# Shaping a minibinder for bacterial dihydrofolate reductase

The target is bacterial dihydrofolate reductase, the enzyme that reduces dihydrofolate to tetrahydrofolate. Its binding site combines helices and loops, which a 65-residue minibinder with three helices lies against.

Target sequence: MRKIIITTFMTMDGVLQAPGGPTEDPTHGFKWGGWSAPYGDEVIMETLGKIMAEPFDLLLGRFTYDIFSAYWPYVKDNPIAEKFSNIEKFVVSGKPIELTWAKSTLITGDVVAGLKELKKQDGPNLLVHGSSKLVQTLLANGLADQLHIWTYPITLGKGKRLFGEGTQPAAWKLTEIKHSTTGVILASYEPSGEVKIGDLTNPEQEPSAAEIARRERIAKEV

Starting binder: EMTKEEIKAADKKKLKILNKNLRKAGLTRERRYRFVRSMGAFLAAYDGLTPEEMQEVVDKVFEEE

All structures and outcomes here are computed predictions, untested by experiment. Each round makes replacements in the parent, the best binder so far, and only an improvement is carried forward.

## 1. Arg31Gly

Arg31, in binder helix 2, only grazes target Met45. With glycine there, the design underperforms in silico. Gly31 has no stable contact, and binder Phe42 loses target Phe68. Glycine's flexibility may destabilize the helix.

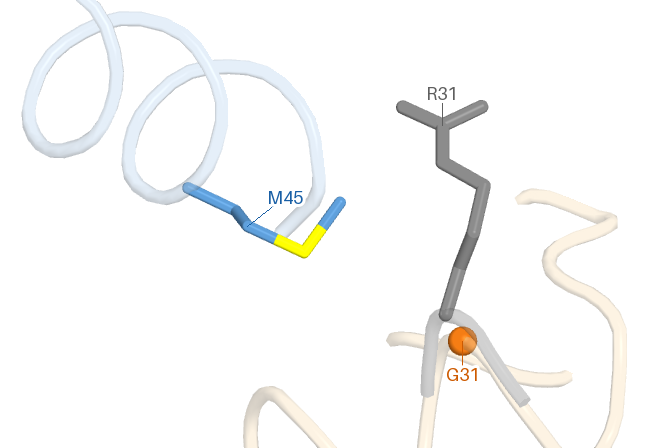
Arg31Gly beside target Met45, with the old side chain gray, the new residue orange and target residues blue. Dashes in these pictures mark polar contacts in a single prediction; the discussion ignores those that don't recur across predictions.

## 2. Leu18Gln

Leu18, in helix 1, rests against target Gly40. Glutamine leaves predicted binding about the same. It keeps that contact and hydrogen-bonds to the backbone of target Ala37, while binder Ser38 loses target Ile80. Gain and loss may cancel.

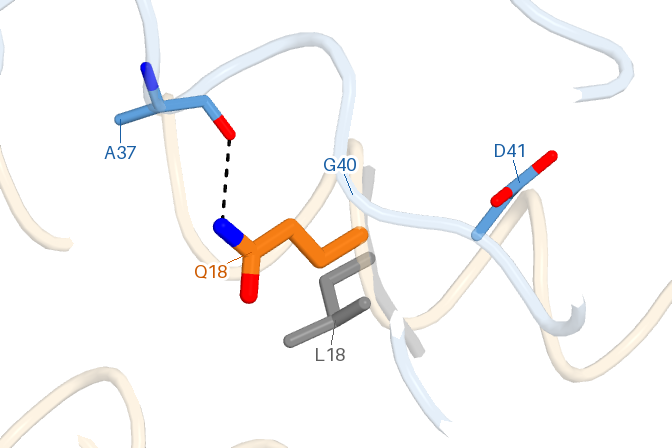
Leu18Gln with target Ala37, Gly40 and Asp41.

## 3. Pro51Leu

Pro51, in helix 3, lies against target Tyr71 and Val75. The leucine variant is a poorer predicted binder. It docks differently, with Leu51 meeting target Glu46, which suggests that the compact proline ring suits the original arrangement better.

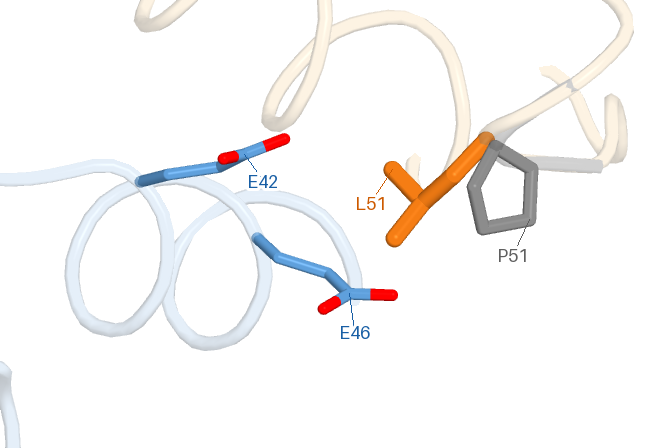
Pro51Leu with target Glu42 and Glu46, the parent overlaid on the new pose.

## 4. Ala41Val

Ala41, in helix 2, nestles against the rings of target Tyr71 and Trp72. The modelled interface deteriorates sharply, and no reliable binding arrangement emerges. There is probably too little room for valine's branched side chain.

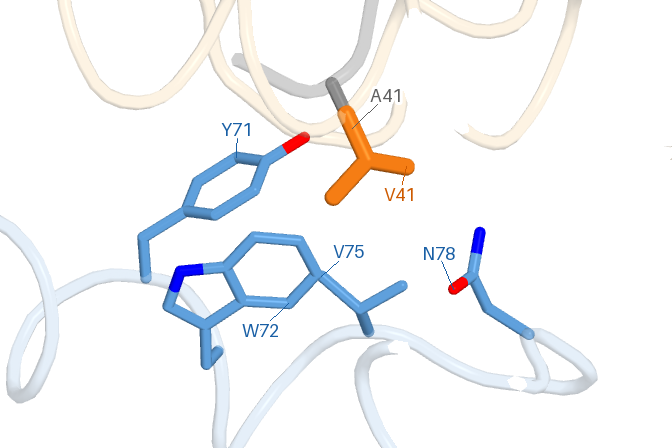
Ala41Val with target Tyr71, Trp72, Val75 and Asn78.

## 5. Gly40Tyr

Binder Gly40, in helix 2, makes no lasting contact with the target. The predicted effect is neutral. Tyr40 finds no partner either, and contacts elsewhere are both gained and lost, so the ring seems merely tolerated.

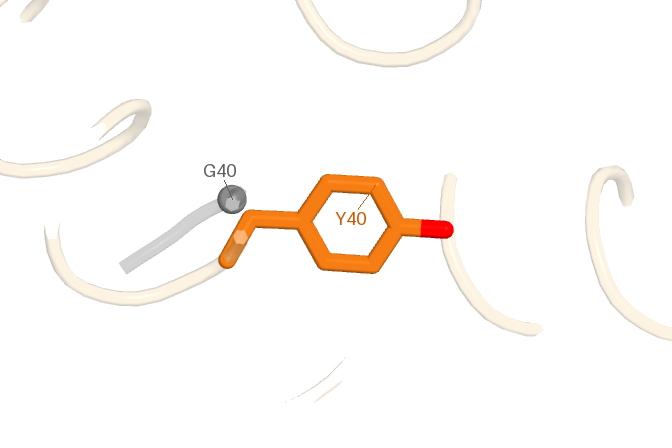
Gly40Tyr, with no target residue near enough to draw.

## 6. Lys14Tyr

Lys14, in helix 1, touches target Ala37. The tyrosine variant is predicted to bind more tightly and becomes the parent. Tyr14 covers target Ala37 and Pro38, and binder Ala41 gains a backbone hydrogen bond to target Tyr71. The benefit could come from these contacts or simply from removing lysine.

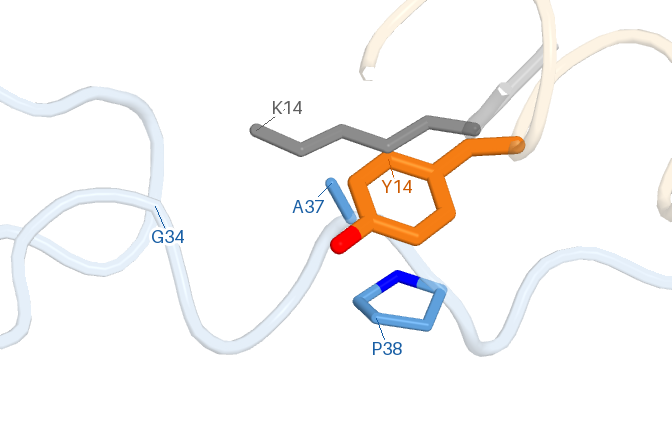
Lys14Tyr with target Gly34, Ala37 and Pro38.

## 7. Tyr14Glu

Glutamate replaces the ring lying over target Ala37 and Pro38. In silico, the variant roughly matches the parent. Glu14 keeps only Ala37, and binder Ala41 loses its backbone hydrogen bond. Since those losses cost little, the previous gain may owe more to lysine's departure than to the ring. Tyr14 stays.

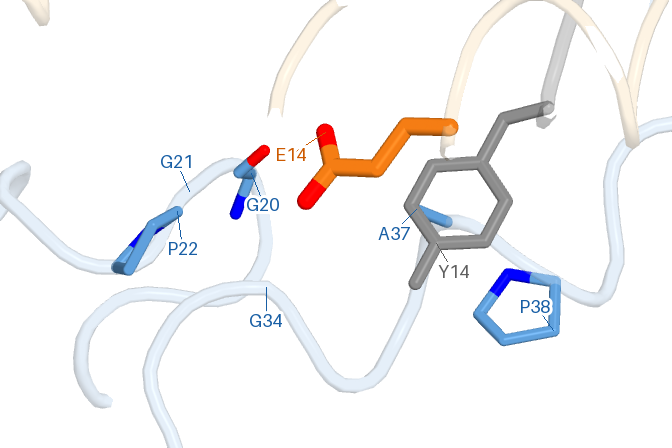
Tyr14Glu with target residues including Pro22, Ala37 and Pro38.

## 8. Leu22Glu

Leu22, in helix 1, sits against target Glu42 and Met45. This variant is predicted to bind far more weakly. Glu22 holds no stable contact, and binder Tyr14 loses target Pro38. The carboxylate probably sacrifices nonpolar packing while repelling Glu42.

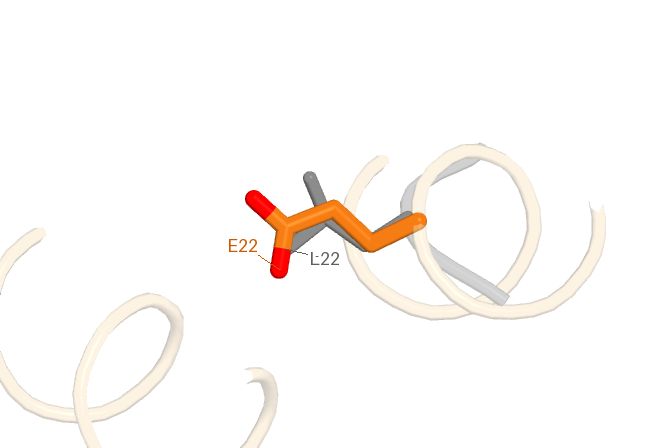
Leu22Glu, the parent overlaid on the new pose, with no target residue near enough to draw.

## 9. Phe42Met

Phe42, in helix 2, meets a hydrophobic patch of target Trp72, Ile80 and Phe84. Predicted binding is essentially unchanged. Methionine retains Trp72 and Ile80 but not Phe84, suggesting that a flexible nonpolar chain can stand in for the ring.

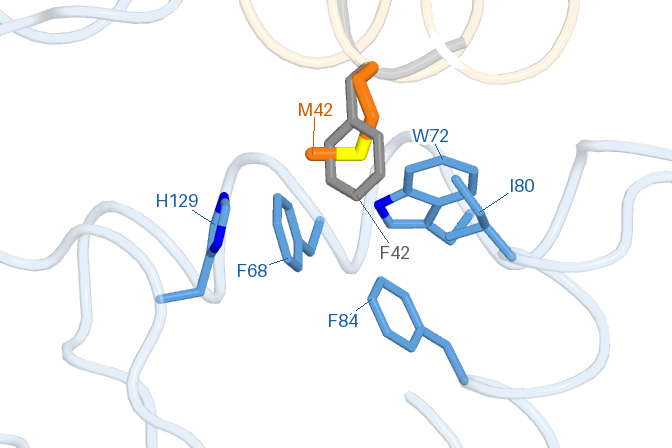
Phe42Met with target Phe68, Trp72, Ile80, Phe84 and His129.

## 10. Ser38Tyr + Ala41Ser

In helix 2, Ser38 touches target Ile80, while Ala41 contacts target Tyr71 and Trp72 and makes a backbone hydrogen bond to Tyr71. The double replacement outperforms the parent in silico and is carried forward.

Tyr38 reaches target Pro79 as well as Ile80. Ser41 stays against both rings, loses the backbone bond and hydrogen-bonds to target Asn78. Target Met45 exchanges binder Leu22 and Leu27 for Leu18 and Met39. Broader packing and a small, well-placed hydroxyl may both help, but their contributions cannot be separated.

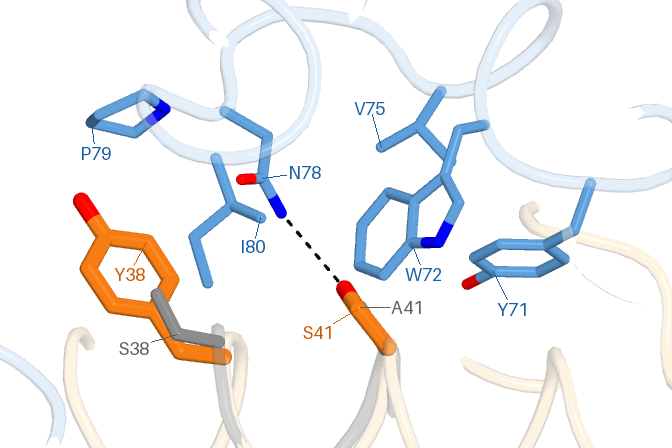
Ser38Tyr + Ala41Ser with target Tyr71, Trp72, Val75, Asn78, Pro79 and Ile80.

## 11. Leu22Tyr

Leu22 now contacts only target Glu42. Tyrosine has a negative predicted effect. Although it touches target Asp41, Glu42 and Met45, binder Leu18 loses Asp41 and Met45. The bulky ring may gain its contacts at its neighbor's expense.

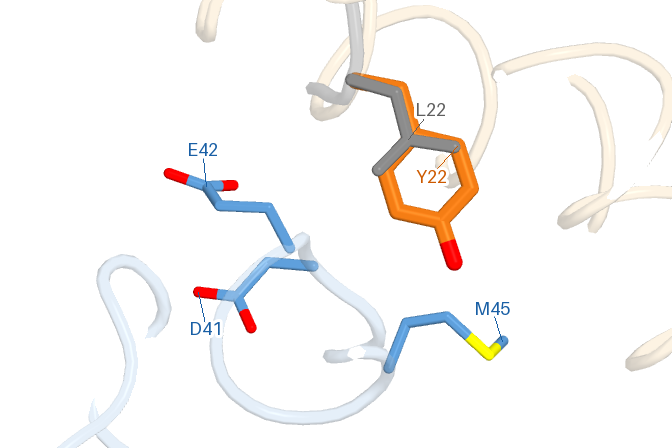
Leu22Tyr with target Asp41, Glu42 and Met45.

## 12. Ala25Pro

Ala25, late in helix 1, also touches target Glu42. The variant is about as good a predicted binder as the parent. Pro25 loses that contact, but binder Ile17 and Asn21 engage target Pro38. Proline may be tolerable so near the helix end.

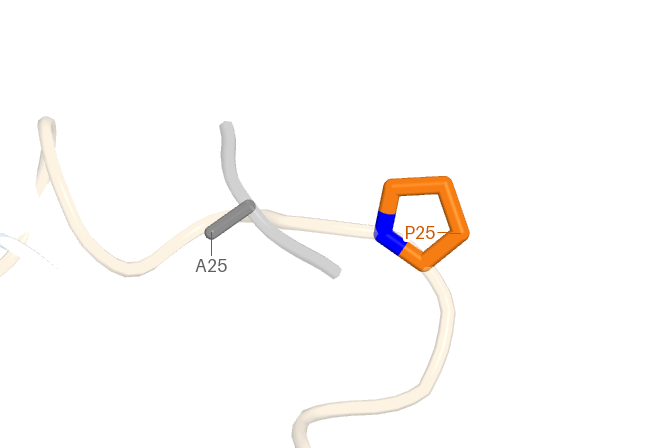
Ala25Pro, the parent overlaid on the new pose, with no target residue near enough to draw.

## 13. Asp47Tyr

Asp47, in helix 2, skims the target loop from Gly20 to Thr23. The variant underperforms severely in silico and cannot be placed on the target with confidence. Such light contacts do not explain this, although a large ring might collide with the loop.

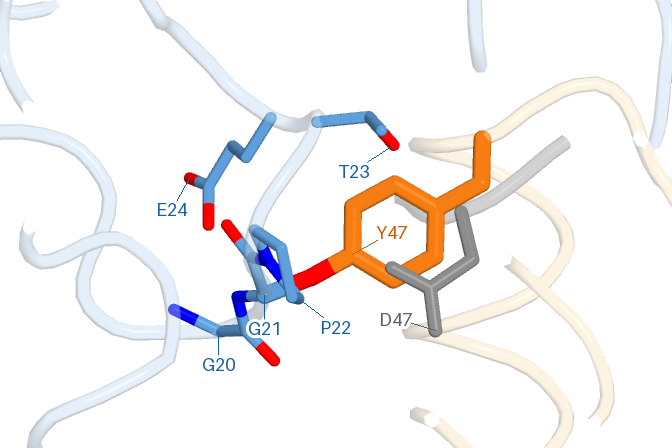
Asp47Tyr with the target loop from Gly20 to Glu24.

## 14. Phe35Asp

Phe35, in helix 2, leans on target Met45. The modelled interface improves, and this variant becomes the parent. Asp35 still touches Met45, which binder Tyr38 now reaches too. Binder Ala45 gains target Trp72, while Ser41 loses target Tyr71. Aspartate is no obvious partner for methionine, so removing the ring may simply let the helix settle better.

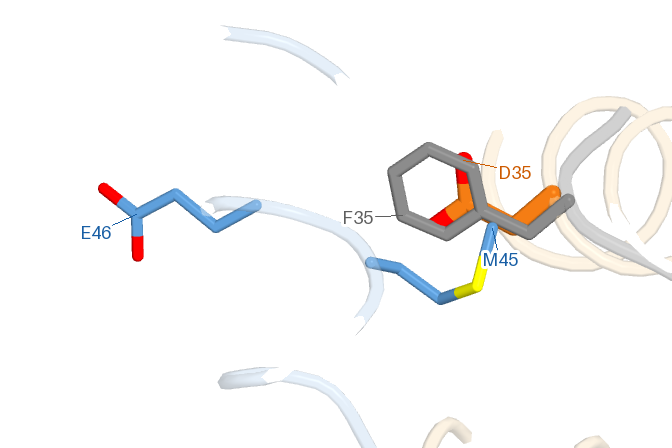
Phe35Asp with target Met45 and Glu46.

## 15. Lys60Glu

Lys60, in helix 3, has no persistent partner on the target. Reversing its charge makes little difference to predicted binding. Glu60 also stays out of the interface, which probably explains the tolerance.

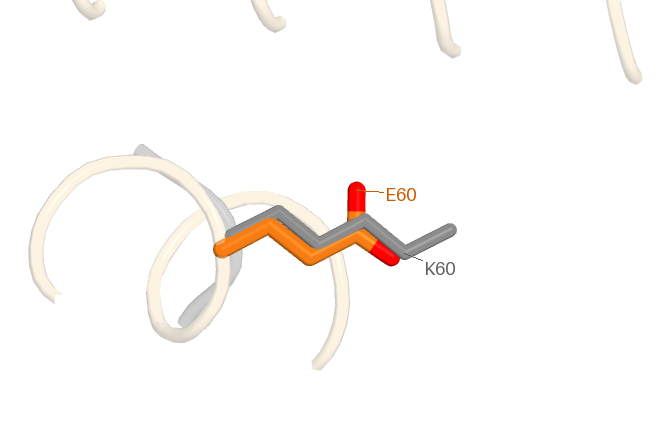
Lys60Glu, with no target residue near enough to draw.

## 16. Asn21Asp

Asn21, in helix 1, hydrogen-bonds to the backbone of target Gly40 and touches Asp41. Aspartate gives a much poorer predicted binder. It keeps the Asp41 contact but loses the hydrogen bond and puts negative charge near target Glu42. With shape nearly unchanged, the missing amide donor and charge repulsion are the likely causes.

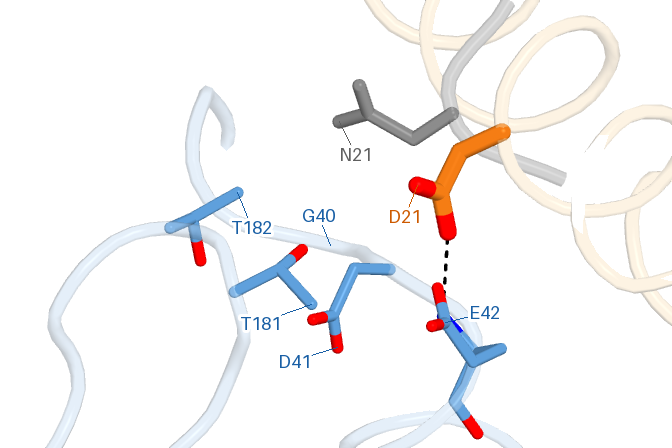
Asn21Asp with target Gly40, Asp41, Glu42, Thr181 and Thr182.

## 17. Phe42Pro + Tyr46Phe

In helix 2, Phe42 contacts target Trp72 and Ile80. Tyr46 lies against target Gly20, Glu24, Ile67 and Phe68, with a backbone hydrogen bond to Thr23. The predicted effect is strongly negative, leaving no dependable model of the complex. Proline within the helix is a plausible cause, but its effect cannot be separated from the loss of tyrosine's hydroxyl.

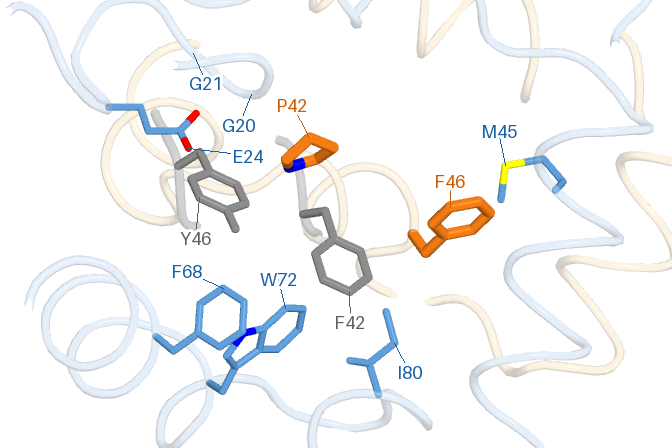
Phe42Pro + Tyr46Phe overlaid on the parent's pose, with target residues including Glu24, Phe68, Trp72 and Ile80.

## What this target wants from a binder

The best design comes from round 14 and carries Lys14Tyr + Phe35Asp + Ser38Tyr + Ala41Ser. It far outperforms the starting binder in silico, and its interface is modelled with confidence.

Final binder: EMTKEEIKAADKKYLKILNKNLRKAGLTRERRYRDVRYMGSFLAAYDGLTPEEMQEVVDKVFEEE

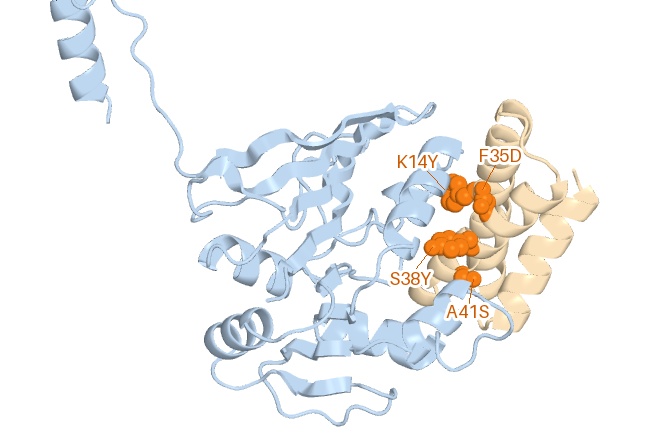
The final complex, with the target pale blue, the binder pale orange and side chains that differ from the start as orange spheres.

On binder helix 2, the predictions favor large side chains against the target's hydrophobic surface. Tyr38 covers target Met45, Leu48, Met52 and Ile80, phenylalanine or methionine at binder position 42 meets Trp72 and Ile80, and binder Tyr46 lies on Ile67 and Phe68. Position 41 is best kept small, with serine, favored together with Tyr38, bonding to target Asn78. Aspartate is preferred to the aromatic residues compared at 35 and 47, and proline to leucine at 51 in helix 3.

On helix 1, the predictions favor tyrosine over lysine at 14, with glutamate doing about as well as tyrosine. They also favor a neutral amide at 21, bonding to the target's Gly40 backbone, and a moderately sized nonpolar leucine at 22. They argue against negative charge at 21 or 22, beside target Asp41 and Glu42, against added bulk at 22, 41 or 47, and, more tentatively, against helix-breaking residues at 31 and 42.